The starting design was a 77-residue minibinder against methionine--tRNA ligase from Bacteria candidate phyla. It sat with its second strand against a target strand, while its first strand, first helix and nearby loops covered the surface on either side. All structures and binding changes here were computed by a model, not measured.

Target: MKPLITYDDFAKLDIRVGTVINCEEKEGSEKLLRLTVDFGEHGMRNILSGIKKWYKPSDLIGKQFVFVFNLAPRKMMGEESEGMILAAEGKKPQPLKPKSKVPPGAPIL

Starting design: SEDEDLAKFRDENGEVVFAIDLDGPDLERYVPVMLKILEGKSPEEVRAFFERNMRSMNERQRAVAREFLEKVLRAMQ

Binder Ala19 made a backbone hydrogen bond with target Ile21. Binder Asp5, Leu6, Asp21 and Asp23 gathered around target Lys101, binder Glu15 and Val16 lay near target Ser58 and Ile61, and the first helix presented Tyr30 to target Ile21, Asp38 and Met44. Each mutant was built from, and compared with, the best design so far, the incumbent.

As a result of Asp23Glu, predicted affinity decreased. This binder loop aspartate had formed a salt bridge with target Lys101, whereas glutamate only grazed target residues Lys101 to Pro104. The charge was unchanged, so the extra methylene probably put the carboxylate out of position.

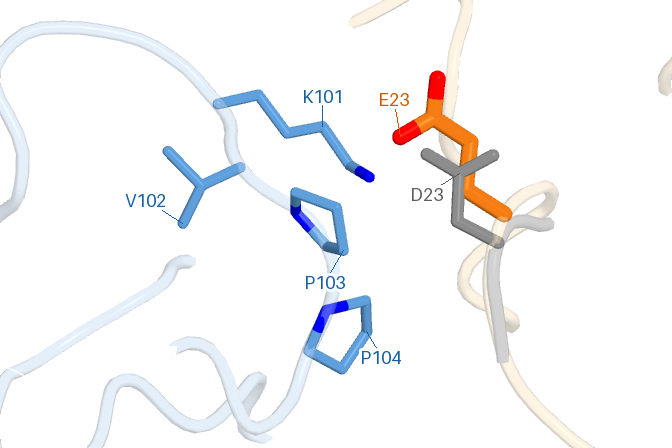
Asp23Glu, with the old side chain in gray, the new one in orange, and target Lys101, Val102, Pro103 and Pro104 in blue. Here and below, any dashes link polar atoms that lie close in one sampled model; some don't hold up in repeat predictions, and the text doesn't count them.

Modeling suggested that, upon Leu6Glu, the binder lost a great deal of affinity. Leucine, on the first strand, had rested against target Gly62 and Lys101; glutamate scarcely reached Gly62 and formed no bridge to the lysine. The site apparently suited nonpolar packing better than another negative charge.

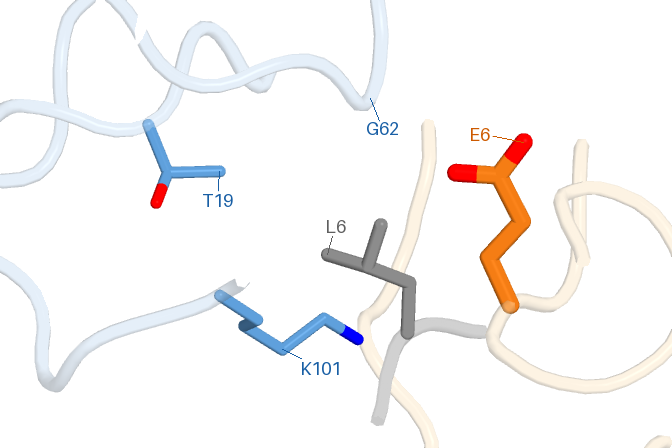
Leu6Glu with target Thr19, Gly62 and Lys101.

The model's output for Asp21Asn was impaired binding. From the second strand, aspartate had hydrogen-bonded to target Thr19, packed against Thr19 and Pro104, and formed a salt bridge with Lys101. Asparagine kept only faint contact with Lys101 and Pro104. Since the two side chains are similar in size, the missing charge was the likely cause.

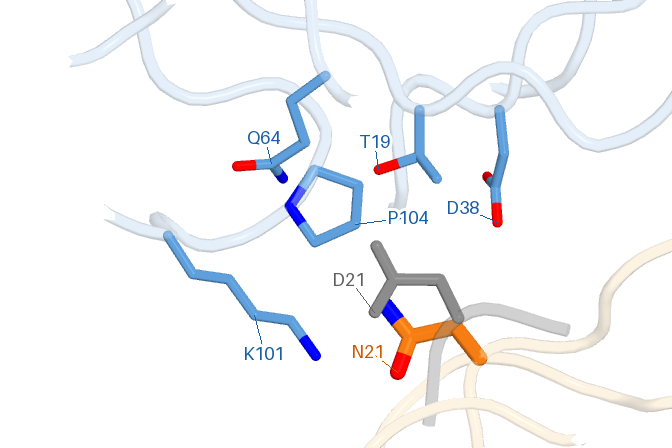
Asp21Asn among target Thr19, Asp38, Gln64, Lys101 and Pro104.

The complex bearing Arg55Lys was predicted to be about as tight as the incumbent's. Neither side chain at this second-helix position made lasting contact with the target, and the edit was not kept.

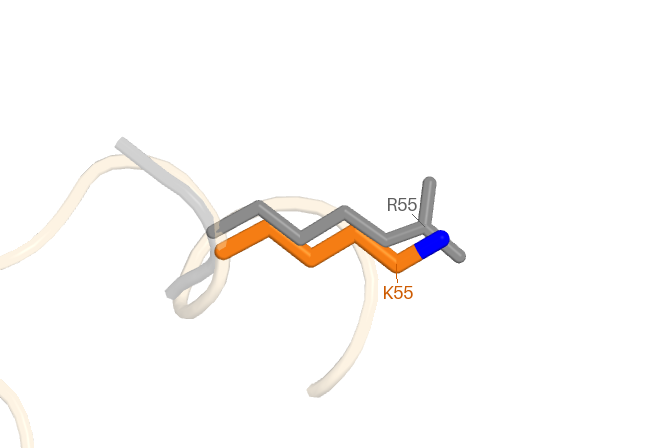
Arg55Lys, with no target residue near enough to draw.

Following Phe18Leu, computed binding was reduced. The second-strand phenylalanine had only brushed target Ile21 and Ile61, and leucine actually packed against Ile21, so the local contacts did not explain the loss. The ring may have helped support the binder's own fold.

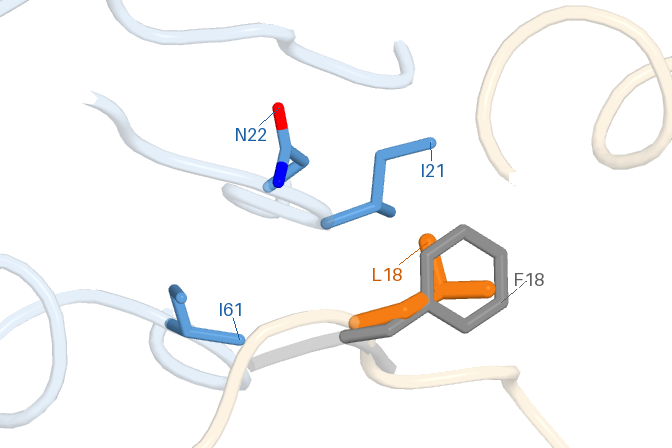
Phe18Leu beside target Ile21, Asn22 and Ile61.

As a result of Asp21Ser, modelled affinity fell. Serine gave up the contacts with target Thr19 and Pro104 and just skimmed Lys101. As with asparagine, a neutral polar group seemed unable to stand in for the carboxylate.

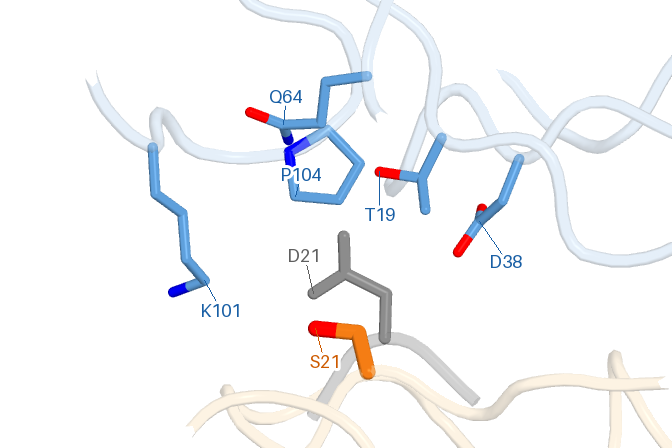
Asp21Ser with target Thr19, Asp38, Gln64, Lys101 and Pro104.

Modeling suggested that the Val16Leu mutant retained its affinity, and the incumbent stayed. Leucine kept this loop position's contact with target Ile61 and added Ser58. Binder Glu15 lost its salt bridge to target Lys56 at no net cost, hinting that this bridge was dispensable.

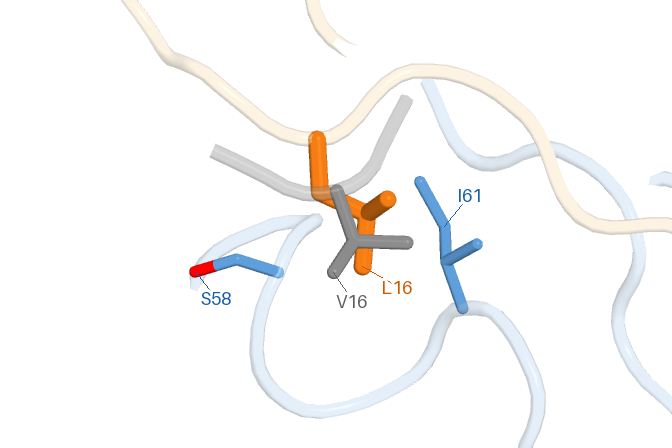
Val16Leu next to target Ser58 and Ile61.

For Tyr30Trp, the model returned severely impaired binding. Tyrosine had lain against target Ile21, Asp38 and Met44 and hydrogen-bonded to Asp38. The mutant could not be placed reliably on the target, so there were no new contacts to read, but the larger indole may not have fitted.

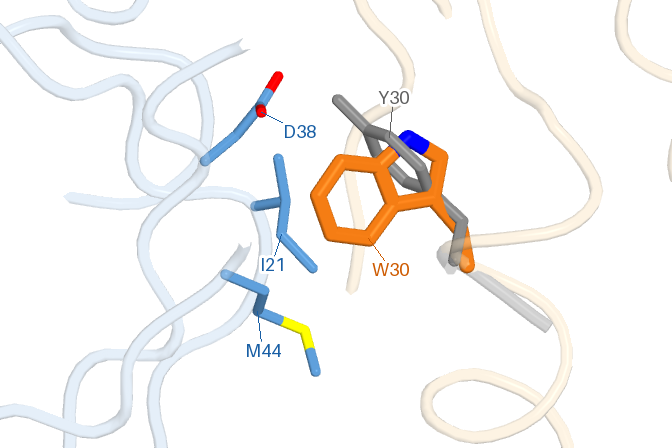
Tyr30Trp with target Ile21, Asp38 and Met44.

The complex bearing Val16Trp was expected to be looser than the incumbent's. Tryptophan lay against target Ser58 but lost Ile61, which both valine and leucine had reached. A modest aliphatic side chain seemed the better match for that isoleucine.

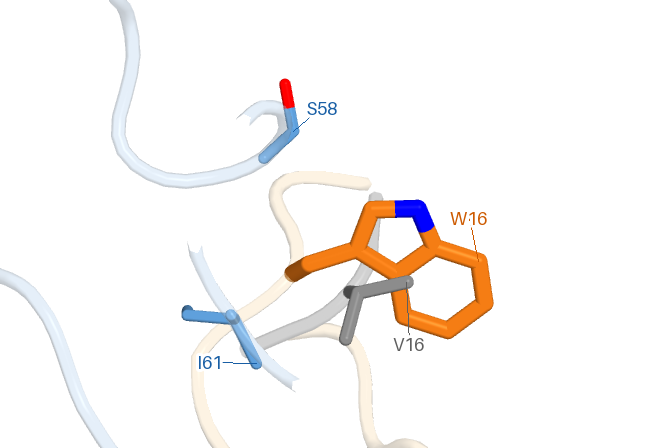
Val16Trp beside target Ser58 and Ile61.

Following Glu15Lys and Tyr30Glu together, predicted binding was sharply reduced, and no trustworthy bound arrangement emerged. Binder Glu15 had paired with target Lys56 and hydrogen-bonded to Ser58, while binder Tyr30 had bonded to target Asp38. Each edit could have brought like charges together, and the second also removed a ring, but their effects could not be separated.

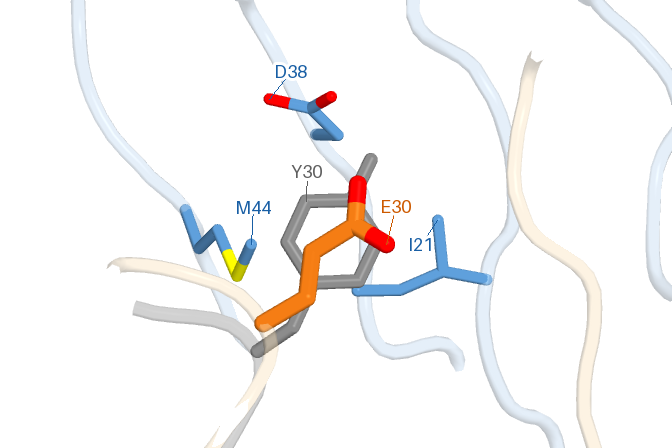
Tyr30Glu with target Ile21, Asp38 and Met44.

With Tyr30Phe and Val33Pro, both in the first helix, predicted affinity held, and neither was carried forward. Phenylalanine preserved the packing against target Ile21, Asp38 and Met44 without the hydrogen bond. Proline traded valine's contact with target Asn22 for Ile21 and Thr36. This suggested that the ring mattered more than its hydroxyl, although one edit might have offset the other.

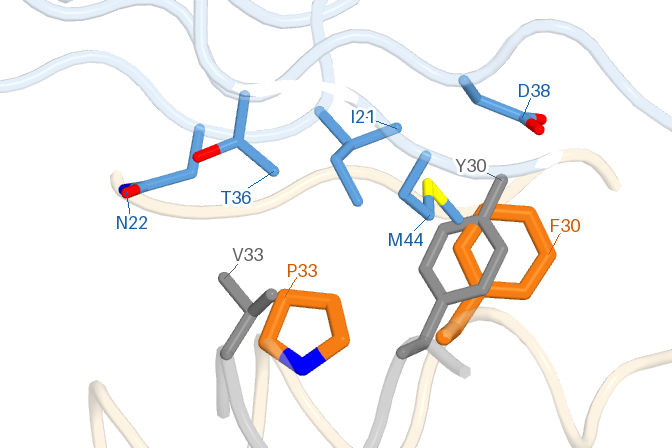
Tyr30Phe and Val33Pro with target Ile21, Asn22, Thr36, Asp38 and Met44.

Modeling suggested that, upon Val17Asn, the binder lost much of its affinity. This second-strand valine had touched target Ile21, Asn22 and Ile61 only lightly, yet the mutant's placement became uncertain. Such light contacts did not account for the drop. Valine favors strands far more than asparagine does, so the edit may have unsettled the strand that paired with the target.

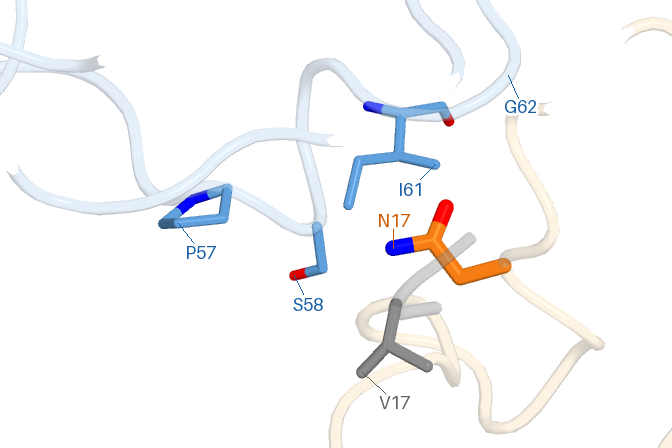
Val17Asn, laid onto the earlier design's pose, with target Pro57, Ser58, Ile61 and Gly62.

The model's output for Asp26Arg was improved binding, and this mutant became the incumbent. Neither residue at this loop position held a steady target contact, though binder Val33 gained packing against target Ile21. A positive charge may have been more comfortable near the target's acidic Asp38 and Glu41, but no direct contact showed this.

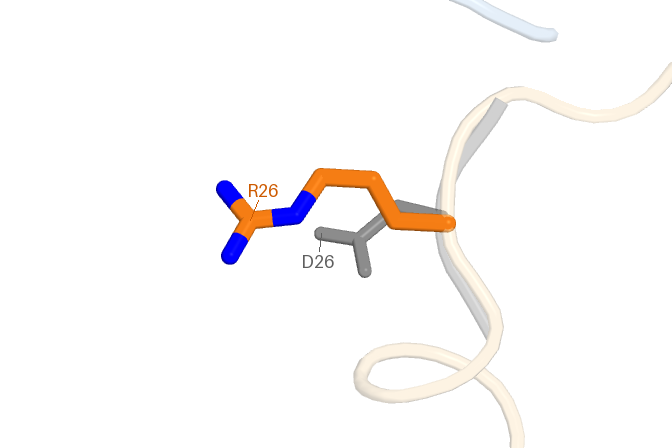
Asp26Arg, with no target residue within drawing distance.

With Asp21Arg added to that design, the complex was predicted to be far looser. Arginine found a salt bridge with target Asp38 and still touched Pro104, but abandoned Thr19 and Lys101. Binder Asp23 also lost its bridge to target Lys101. The new ion pair apparently could not repay the disrupted network, and aspartate stayed.

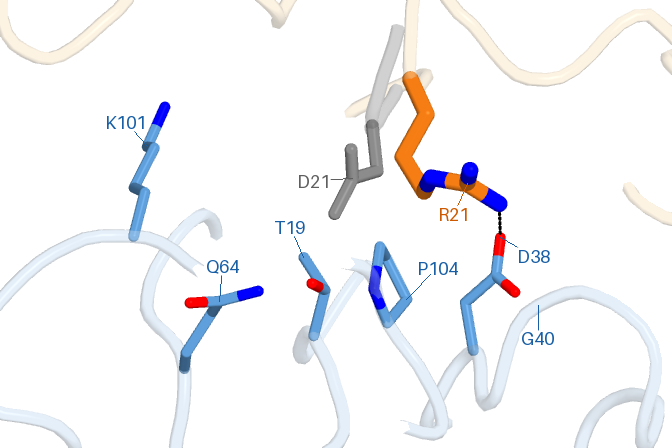
Asp21Arg among target Thr19, Asp38, Gly40, Gln64, Lys101 and Pro104.

Following Leu6Ile, computed binding was enhanced, and the edit joined Asp26Arg in the incumbent. Isoleucine packed against target Gly62 and Lys101, as leucine had. The gains lay elsewhere: binder Glu2 hydrogen-bonded to the backbone of target Gln64 and paired with target Lys97, and binder Val16 gained a backbone hydrogen bond to target Ser58. A beta-branched residue may have steadied the first strand while keeping the site nonpolar.

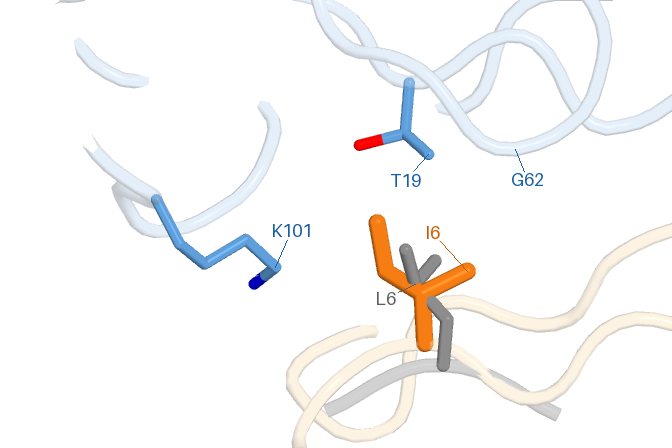
Leu6Ile with target Thr19, Gly62 and Lys101.

As a result of Gly24Ser and Arg29Ser, predicted affinity increased, and both were kept. The loop glycine had only skirted target Asp38 and Pro104, whereas serine hydrogen-bonded to Asp38. In the first helix, binder Arg29 had bonded to the backbone of target Gly40 and leaned on Met44; its replacement hardly reached Met44. Binder Pro25 and Arg26 settled against target Glu41, while binder Glu2 lost its bond to target Gln64. A better-seated loop plausibly outweighed the losses, but neither edit was tested alone.

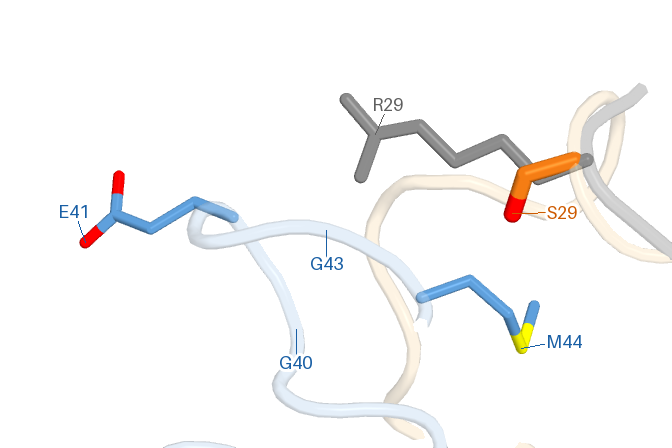
Arg29Ser beside target Gly40, Glu41, Gly43 and Met44.

The best design overall carried Leu6Ile, Gly24Ser, Asp26Arg and Arg29Ser, and was predicted to bind far better than the start.

Final design: SEDEDIAKFRDENGEVVFAIDLDSPRLESYVPVMLKILEGKSPEEVRAFFERNMRSMNERQRAVAREFLEKVLRAMQ

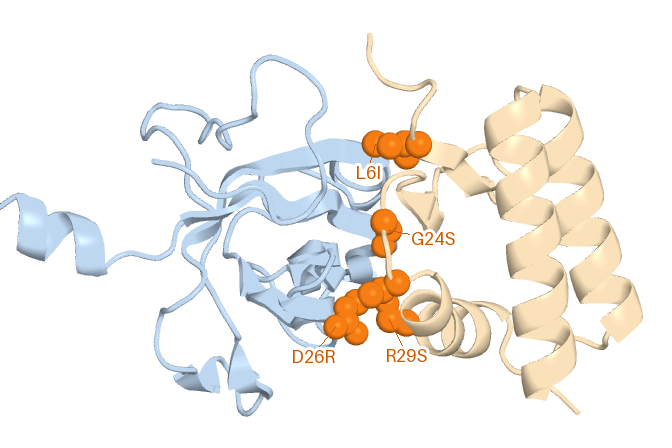
The whole final complex, with the target in pale blue, the binder in pale orange and the side chains that differ from the start as orange spheres.

For this target, the predictions favored a binder strand paired with target Ile21 through Ala19, with Val17 and Phe18 left intact beside it. They favored aspartates at binder positions 21 and 23 for target Lys101, and a nonpolar residue at position 6, with isoleucine the best of those tried. Binder position 16 suited valine or leucine against target Ile61, and position 30 suited tyrosine, or possibly phenylalanine, against target Ile21, Asp38 and Met44. Near the target's Asp38 and Glu41, the model preferred arginine to aspartate at binder position 26, along with serines at 24 and 29 as a pair. It disfavored tryptophan at binder position 16 or 30, glutamate at 6 or 23, asparagine at 17, leucine at 18, the combination of Lys15 and Glu30, and every replacement tried for Asp21.